An arginine on a target helix, beside a patch of alanine, valine and leucine, marks this site on an HDIG domain-containing metalloprotein from Streptomyces. The binder is a 69-residue helical minibinder. All structures and binding effects here are computed, and however believable, none has been measured.

Target: MPSALDTPQGAAELAESLLPPLGNRWLHTQAVAARAQELAGAVSEADRDLLVAAAWLHDIGYAPELRDTGFHPIDGARHLETLGAPARLVRLVAHHSGAVYEAEQRGLTAELAVY

Starting binder: RRRERRARAFLRAFRRRLRRMREVSGNVDPVDVIIFVLDLFLDYFGDDDDNEPYFRRAARALRRFLRRR

The two are predicted to dock like this:
Amino acid sequence: MPSALDTPQGAAELAESLLPPLGNRWLHTQAVAARAQELAGAVSEADRDLLVAAAWLHDIGYAPELRDTGFHPIDGARHLETLGAPARLVRLVAHHSGAVYEAEQRGLTAELAVY
Amino acid sequence: RRRERRARAFLRAFRRRLRRMREVSGNVDPVDVIIFVLDLFLDYFGDDDDNEPYFRRAARALRRFLRRR
């Protein structure tokens, strides 16, 4: 039984299936997830699993298998949607790290706005 | 000295982004804030042991912001 995508184990399994060939992006993802786990006490207990899961998944849209628009926040969010991930996780991936500003530069504002 | 200047620039950008998020929504998602800060810090500094003091400073500011929101 695959682990749920909004858990640390399920998110890590998905990220590991997609990101290792990208090298530095995989190292970055592991670092973000490790630091998120260190900071989990800063959020409510109910949000801690989601925090770590979002950290694992925020950059999956860089994976070539997921390429759609070529903009990784949207491409990752689209993939998670097809997998049935919870809406809050999808939005966190779609909007991470200032995605709205980059979407405007790429002409993808409408595509990002659905999240 | 270069490291400290970079850390100050990071903290300024971090505080500006948090202020805009609070002004626009009034109610920011703490998970998004943490991912934003970690993504920004690690892209800027890398996960180098030499940067651990700067990470601890950023983490303290982040915890303070989340407590007060």

Each design makes swaps in the parent, the best binder so far. Swapped residues always belong to the binder.

Problem. Asp29, in a loop, forms a salt bridge with target Arg88, and Phe55, in helix 3, rests on target Arg35 and Leu39. Does the Asp29Glu, Phe55His design bind more tightly than the parent?

Solution. No, less tightly by prediction, so the parent stays. Glu29 keeps the bridge, but His55 loses target Leu39, which probably prefers a nonpolar ring.

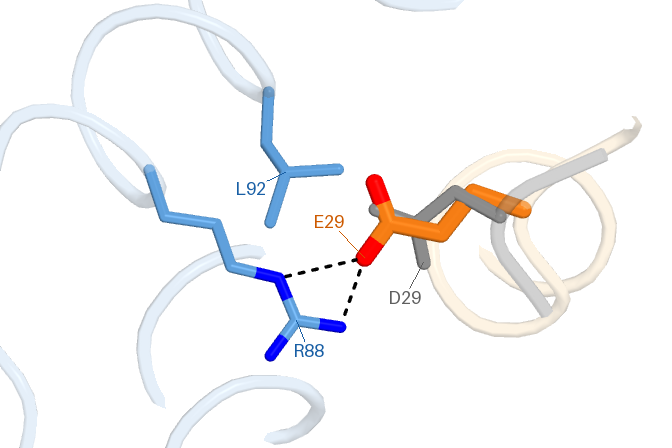
Asp29Glu near target Arg88 and Leu92, with the old side chain gray, the new one orange and target residues blue. Throughout, dashed lines are the polar contacts of just the one model drawn; the text counts only contacts that most of the models share.

Problem. In helix 2, Leu38 nestles among target Val32, Arg35, Ala36 and Leu39, while Leu42 meets target Ala31 and Val32. Would Leu38Trp with Leu42Phe tighten or loosen binding?

Solution. Loosen it, the prediction says. Both rings reach target Arg35, but Trp38 misses target Ala36, and binder Asp47 loses its bridge to that arginine. The rings may be too bulky.

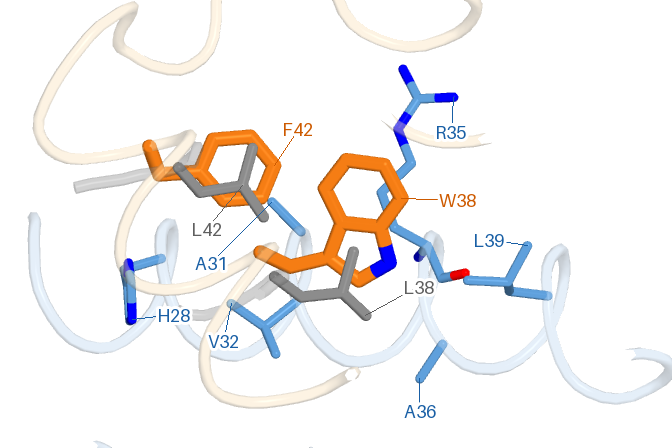
Leu38Trp and Leu42Phe near target Ala31, Val32, Arg35, Ala36 and Leu39.

Problem. Phe36, in helix 2, lies against target Ser97, and Leu62, in helix 3, grazes target Leu39. Is the binder worse after Phe36Pro and Leu62Tyr?

Solution. Yes, it is predicted to be far worse, and cannot be reliably placed on the target. Proline lacks a backbone NH and may disrupt helix 2, though Tyr62 could also contribute.

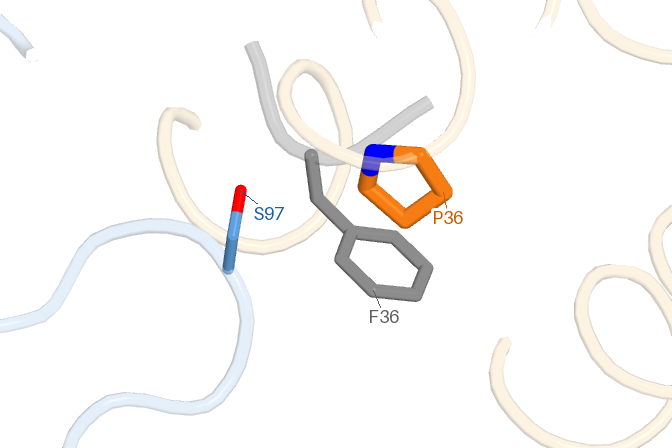
Phe36Pro near target Ser97, overlaid on the parent's pose.

Problem. Arg1 and Ser25 sit in loops, without lasting target contacts. Is complex formation favored or disfavored by Arg1Ser and Ser25Asp?

Solution. Favored, as computed, and this design becomes the parent. Neither new residue engages the target, so contacts do not explain the gain.

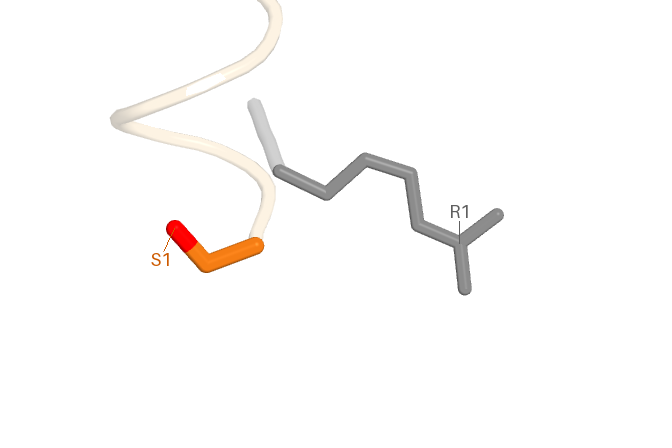
Arg1Ser, with no target residue near enough to draw.

Problem. Pro30 brushes target Val43, Phe36 meets target Ser97, and Phe55 rests on target Arg35. Asp43 pairs with target Arg25 and hydrogen-bonds to target His28. What happens to binding with Pro30Met, Phe36Asp, Asp43Glu and Phe55Tyr?

Solution. Predicted binding decreases. Met30 finds no partner, Tyr55 stays on target Arg35, and Asp36 trades packing for a hydrogen bond to target Ser97's backbone. Glu43 keeps its bridge but nears target Asp59, so repulsion may play a part.

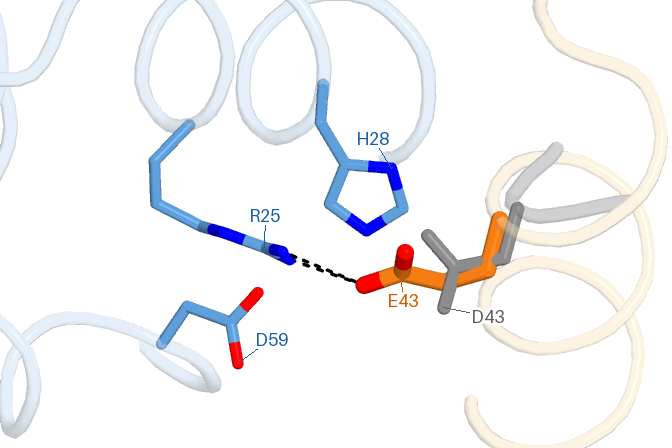
Asp43Glu near target Arg25, His28 and Asp59.

Problem. Ala7, in helix 1, has no regular target partner, and Phe36 lies against target Ser97. Does the Ala7Phe, Phe36Leu design bind more tightly?

Solution. Yes, more tightly in the model, making it the parent. Leu36 keeps the contact and Phe7 makes none. Binder Arg17 now hydrogen-bonds to target Ser97's backbone and binder Arg20 reaches target Tyr101 and Glu104, although binder Asp43 loses its partners. Either swap may help helix 1 settle against the target.

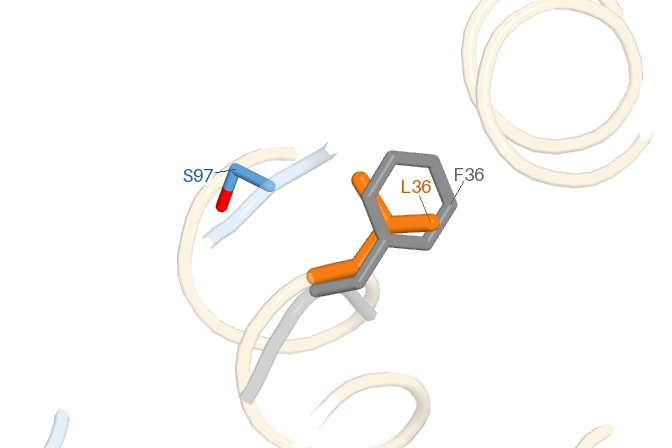
Phe36Leu beside target Ser97.

Problem. Along helix 2, Asp32 touches target Leu92, Leu36 target Ser97, and Leu42 target Ala31 and Val32. Asp39 hydrogen-bonds to target His28, His58 and Ser97, close to target Asp59. Would Asp32Thr, Leu36Thr, Asp39Thr and Leu42His tighten or loosen binding?

Solution. They are expected to loosen it. Thr32 shifts to target His95 and Thr36 bonds to target Ser97's backbone. Thr39 loses the hydrogen bonds to the histidines, and His42 leaves the nonpolar patch for target His28. Either loss could matter.

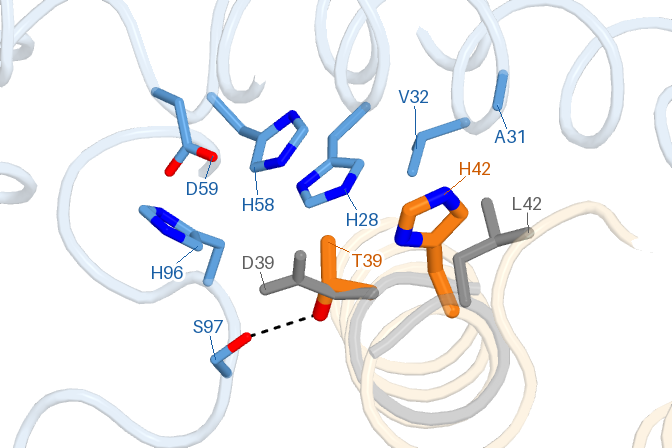
Asp39Thr and Leu42His near target His28, Ala31, Val32, His58 and Ser97.

Problem. In helix 3, Asp49 has no steady target partner and Arg63 skims target Glu38 and Leu39. Is the binder worse after Asp49Pro and Arg63Glu?

Solution. No, predicted binding is about the same, and the parent stays. Neither new residue holds on to the target, suggesting both positions are peripheral.

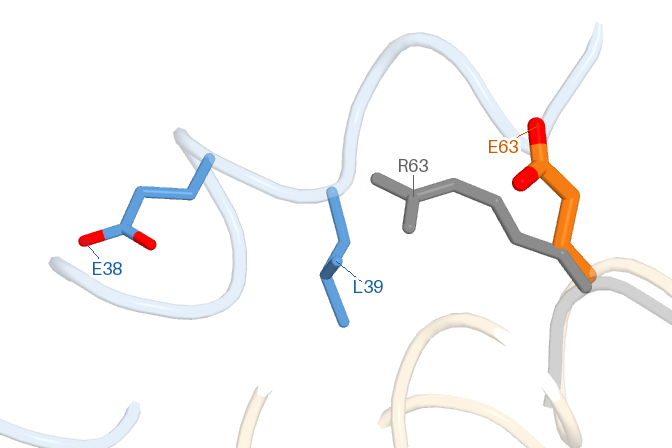
Arg63Glu near target Glu38 and Leu39.

Problem. Leu36 meets target Ser97, and Phe55 covers target Arg35 and Leu39. Do Leu36Ala and Phe55Thr favor or disfavor the complex?

Solution. They strongly disfavor it in the prediction. Ala36 hardly reaches its partner, Thr55 loses contact, and binder Glu52 no longer bridges to target Arg35. The smaller side chains probably leave too much surface uncovered.

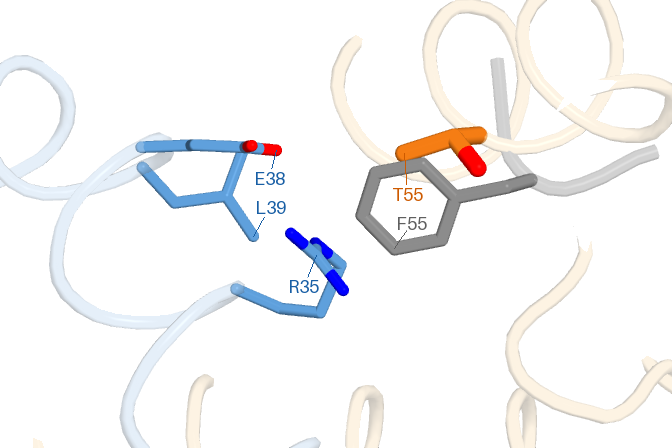
Phe55Thr near target Arg35, Glu38 and Leu39.

Problem. Val31 touches target Leu51 and Leu92, Asp32 also meets that Leu92, and Leu38 and Phe55 share target Arg35 and Leu39. What happens with Val31Trp, Asp32Gln, Leu38Tyr and Phe55His?

Solution. Predicted binding falls sharply, and no trustworthy arrangement emerges. Large rings at 31 and 38 may crowd the interface, but no swap can be singled out.

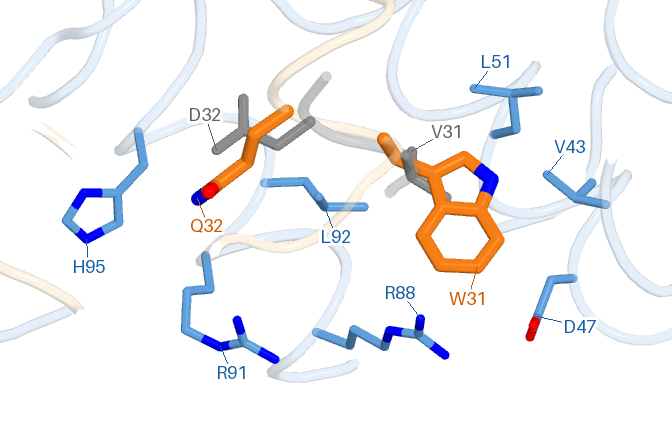
Val31Trp and Asp32Gln near target Asp47, Leu51, Arg88 and Leu92.

Problem. Arg20 lies on target Tyr101 and pairs with target Glu104. Val31 and Asp32 share target Leu92, Val31 also meets target Leu51, and Asp49 has no partner. Does the Arg20Gln, Val31Ile, Asp32Ala, Asp49Pro design bind more tightly?

Solution. Yes, tighter binding is predicted, and it becomes the parent. Gln20 keeps only the tyrosine contact, and Pro49 makes none. Ile31 additionally reaches target Asp47 and Leu50, while Ala32 just grazes target Leu92. Fuller packing and one less charge beside that leucine are plausible, unseparated causes.

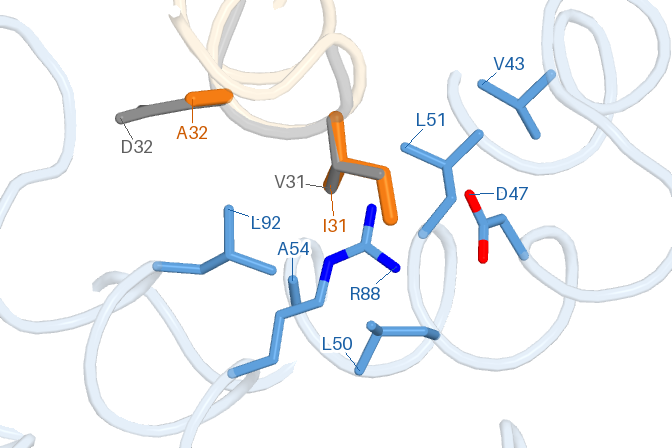
Val31Ile and Asp32Ala near target Asp47, Leu50, Leu51 and Leu92.

Problem. Leu38 sits among target Val32, Arg35, Ala36 and Leu39, and Ala59, in helix 3, brushes that Leu39. Would Leu38Lys with Ala59Ser tighten or loosen binding?

Solution. Loosen it greatly, as modelled. Ser59 changes little, but Lys38 loses target Val32 and Ala36, and binder Phe55 slips off target Leu39. A charge likely suits this greasy pocket poorly.

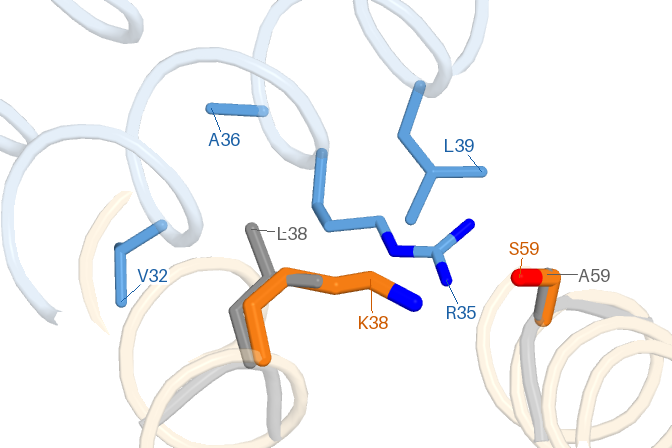
Leu38Lys and Ala59Ser near target Val32, Arg35, Ala36 and Leu39.

Problem. Arg17 hydrogen-bonds to target Ser97's backbone, while Tyr44, in helix 2, has no lasting target contact. Is the binder worse after Arg17Lys and Tyr44Glu?

Solution. No, it is expected to bind about the same. Lys17 keeps the bond and Glu44 stays free. Binder Asp43 regains target Arg25 and His28 without evident benefit, and the parent stands.

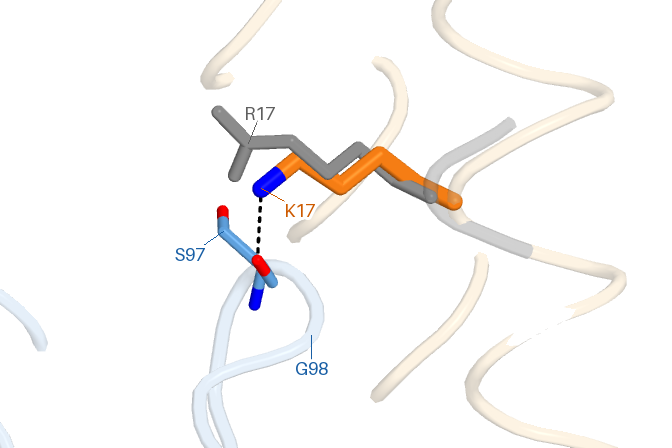
Arg17Lys near target Ser97 and Gly98.

Problem. Arg17 bonds to target Ser97's backbone, and Asp50, in helix 3, has no target partner. Do Arg17Lys and Asp50Glu favor or disfavor the complex?

Solution. Neither; predicted formation is essentially unaffected, so neither swap is kept. Glu50 stays free and Lys17 again supplies the bond, suggesting either long, basic donor serves.

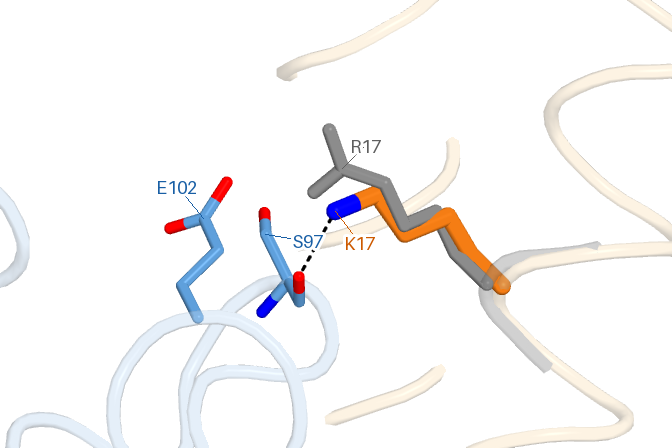
Arg17Lys near target Ser97 and Glu102.

Problem. Val24, in helix 1, touches target Val100, and Arg68, near the binder's end, makes no steady contact. What happens with Val24Ala and Arg68Ala?

Solution. Computed binding stays put, as does the parent. Ala68 stays clear and Ala24 still reaches target Val100, so a methyl group seems enough there.

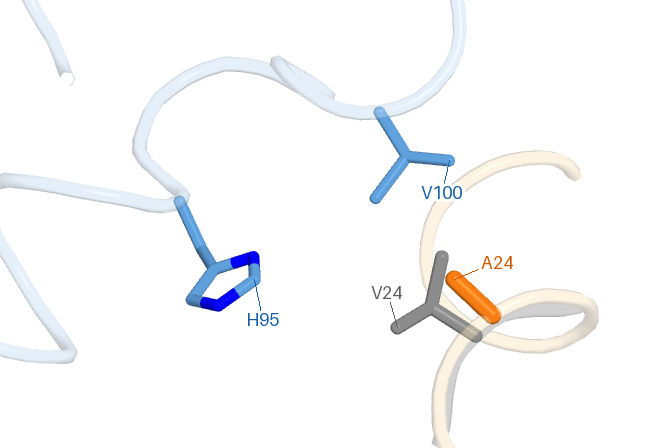
Val24Ala near target His95 and Val100.

Problem. Leu38 fills the pocket beside target Arg35, while Glu52, in helix 3, bridges to that arginine near target Glu38. Does the Leu38Lys, Glu52Asp design bind more tightly?

Solution. No, far less tightly by prediction. Asp52 keeps the bridge, but Lys38 loses target Val32 and brings its positive charge close to target Arg35. Both designs containing this lysine fare poorly, making it the likely cause.

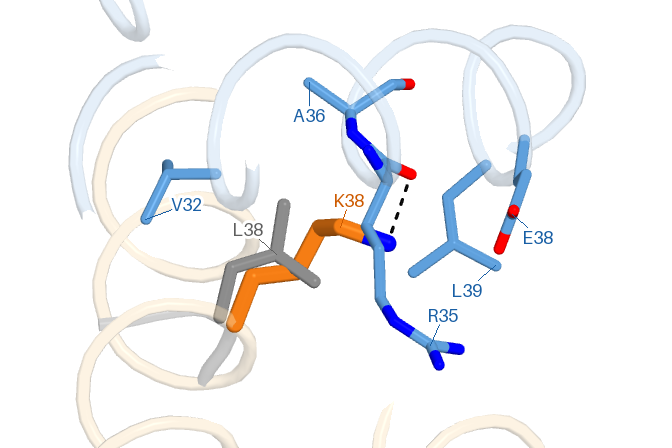
Leu38Lys near target Val32, Arg35, Ala36 and Leu39.

Problem. Met21 touches target Gly98. Ile31 lies among target Asp47, Leu50, Leu51 and Leu92, Ala32 grazes that Leu92, and Asp39 bonds to target His28, His58 and Ser97. Would Met21Leu, Ile31Arg, Ala32Met and Asp39His tighten or loosen binding?

Solution. They are predicted to loosen it greatly, although Leu21 and Met32 gain contacts, including target His95. Arg31 pairs with target Asp47 but approaches target Arg88, which loses its bridge to binder Asp29. His39 loses the bond to target Ser97. Disrupted polar pairings may outweigh the added packing.

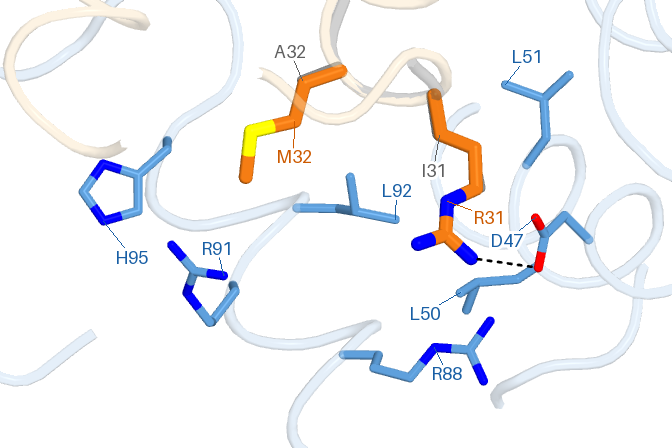
Ile31Arg and Ala32Met near target Asp47, Leu51, Arg88, Leu92 and His95.

The best design carries Arg1Ser, Ala7Phe, Arg20Gln, Ser25Asp, Val31Ile, Asp32Ala, Phe36Leu and Asp49Pro. It is predicted to bind far better than the starting binder, with a confidently modelled interface.

Final binder: SRRERRFRAFLRAFRRRLRQMREVDGNVDPIAVIILVLDLFLDYFGDDPDNEPYFRRAARALRRFLRRR

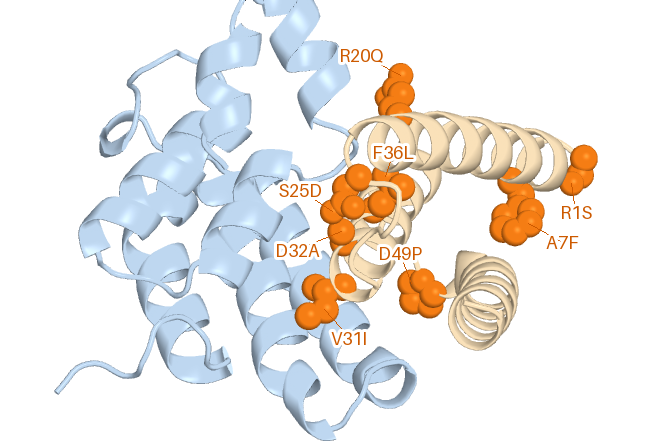
The final complex, with the target pale blue, the binder pale orange and changed side chains as orange spheres.

The predictions favor medium-sized nonpolar side chains along binder helix 2: Ile31, Ile34 and Ile35 over the target surface around Leu51 and Ala55, Leu36 against target Ser97, and Leu38 and Leu42 around target Val32. Binder Phe55 supplies a nonpolar ring over target Arg35 and Leu39, while helix 1 meets the target from Ser97 to Tyr101, with arginine or lysine at binder position 17.

Binder carboxylates complete the interface: Asp29 for target Arg88, Asp47 and Glu52 for target Arg35, and Asp39 for target His28, His58 and Ser97. Since every design combines swaps, individual preferences remain inferences. The predictions argue against positive charges or large rings at binder positions 31 and 38, proline at 36, shrinking 36 and 55 together, and replacing Asp39.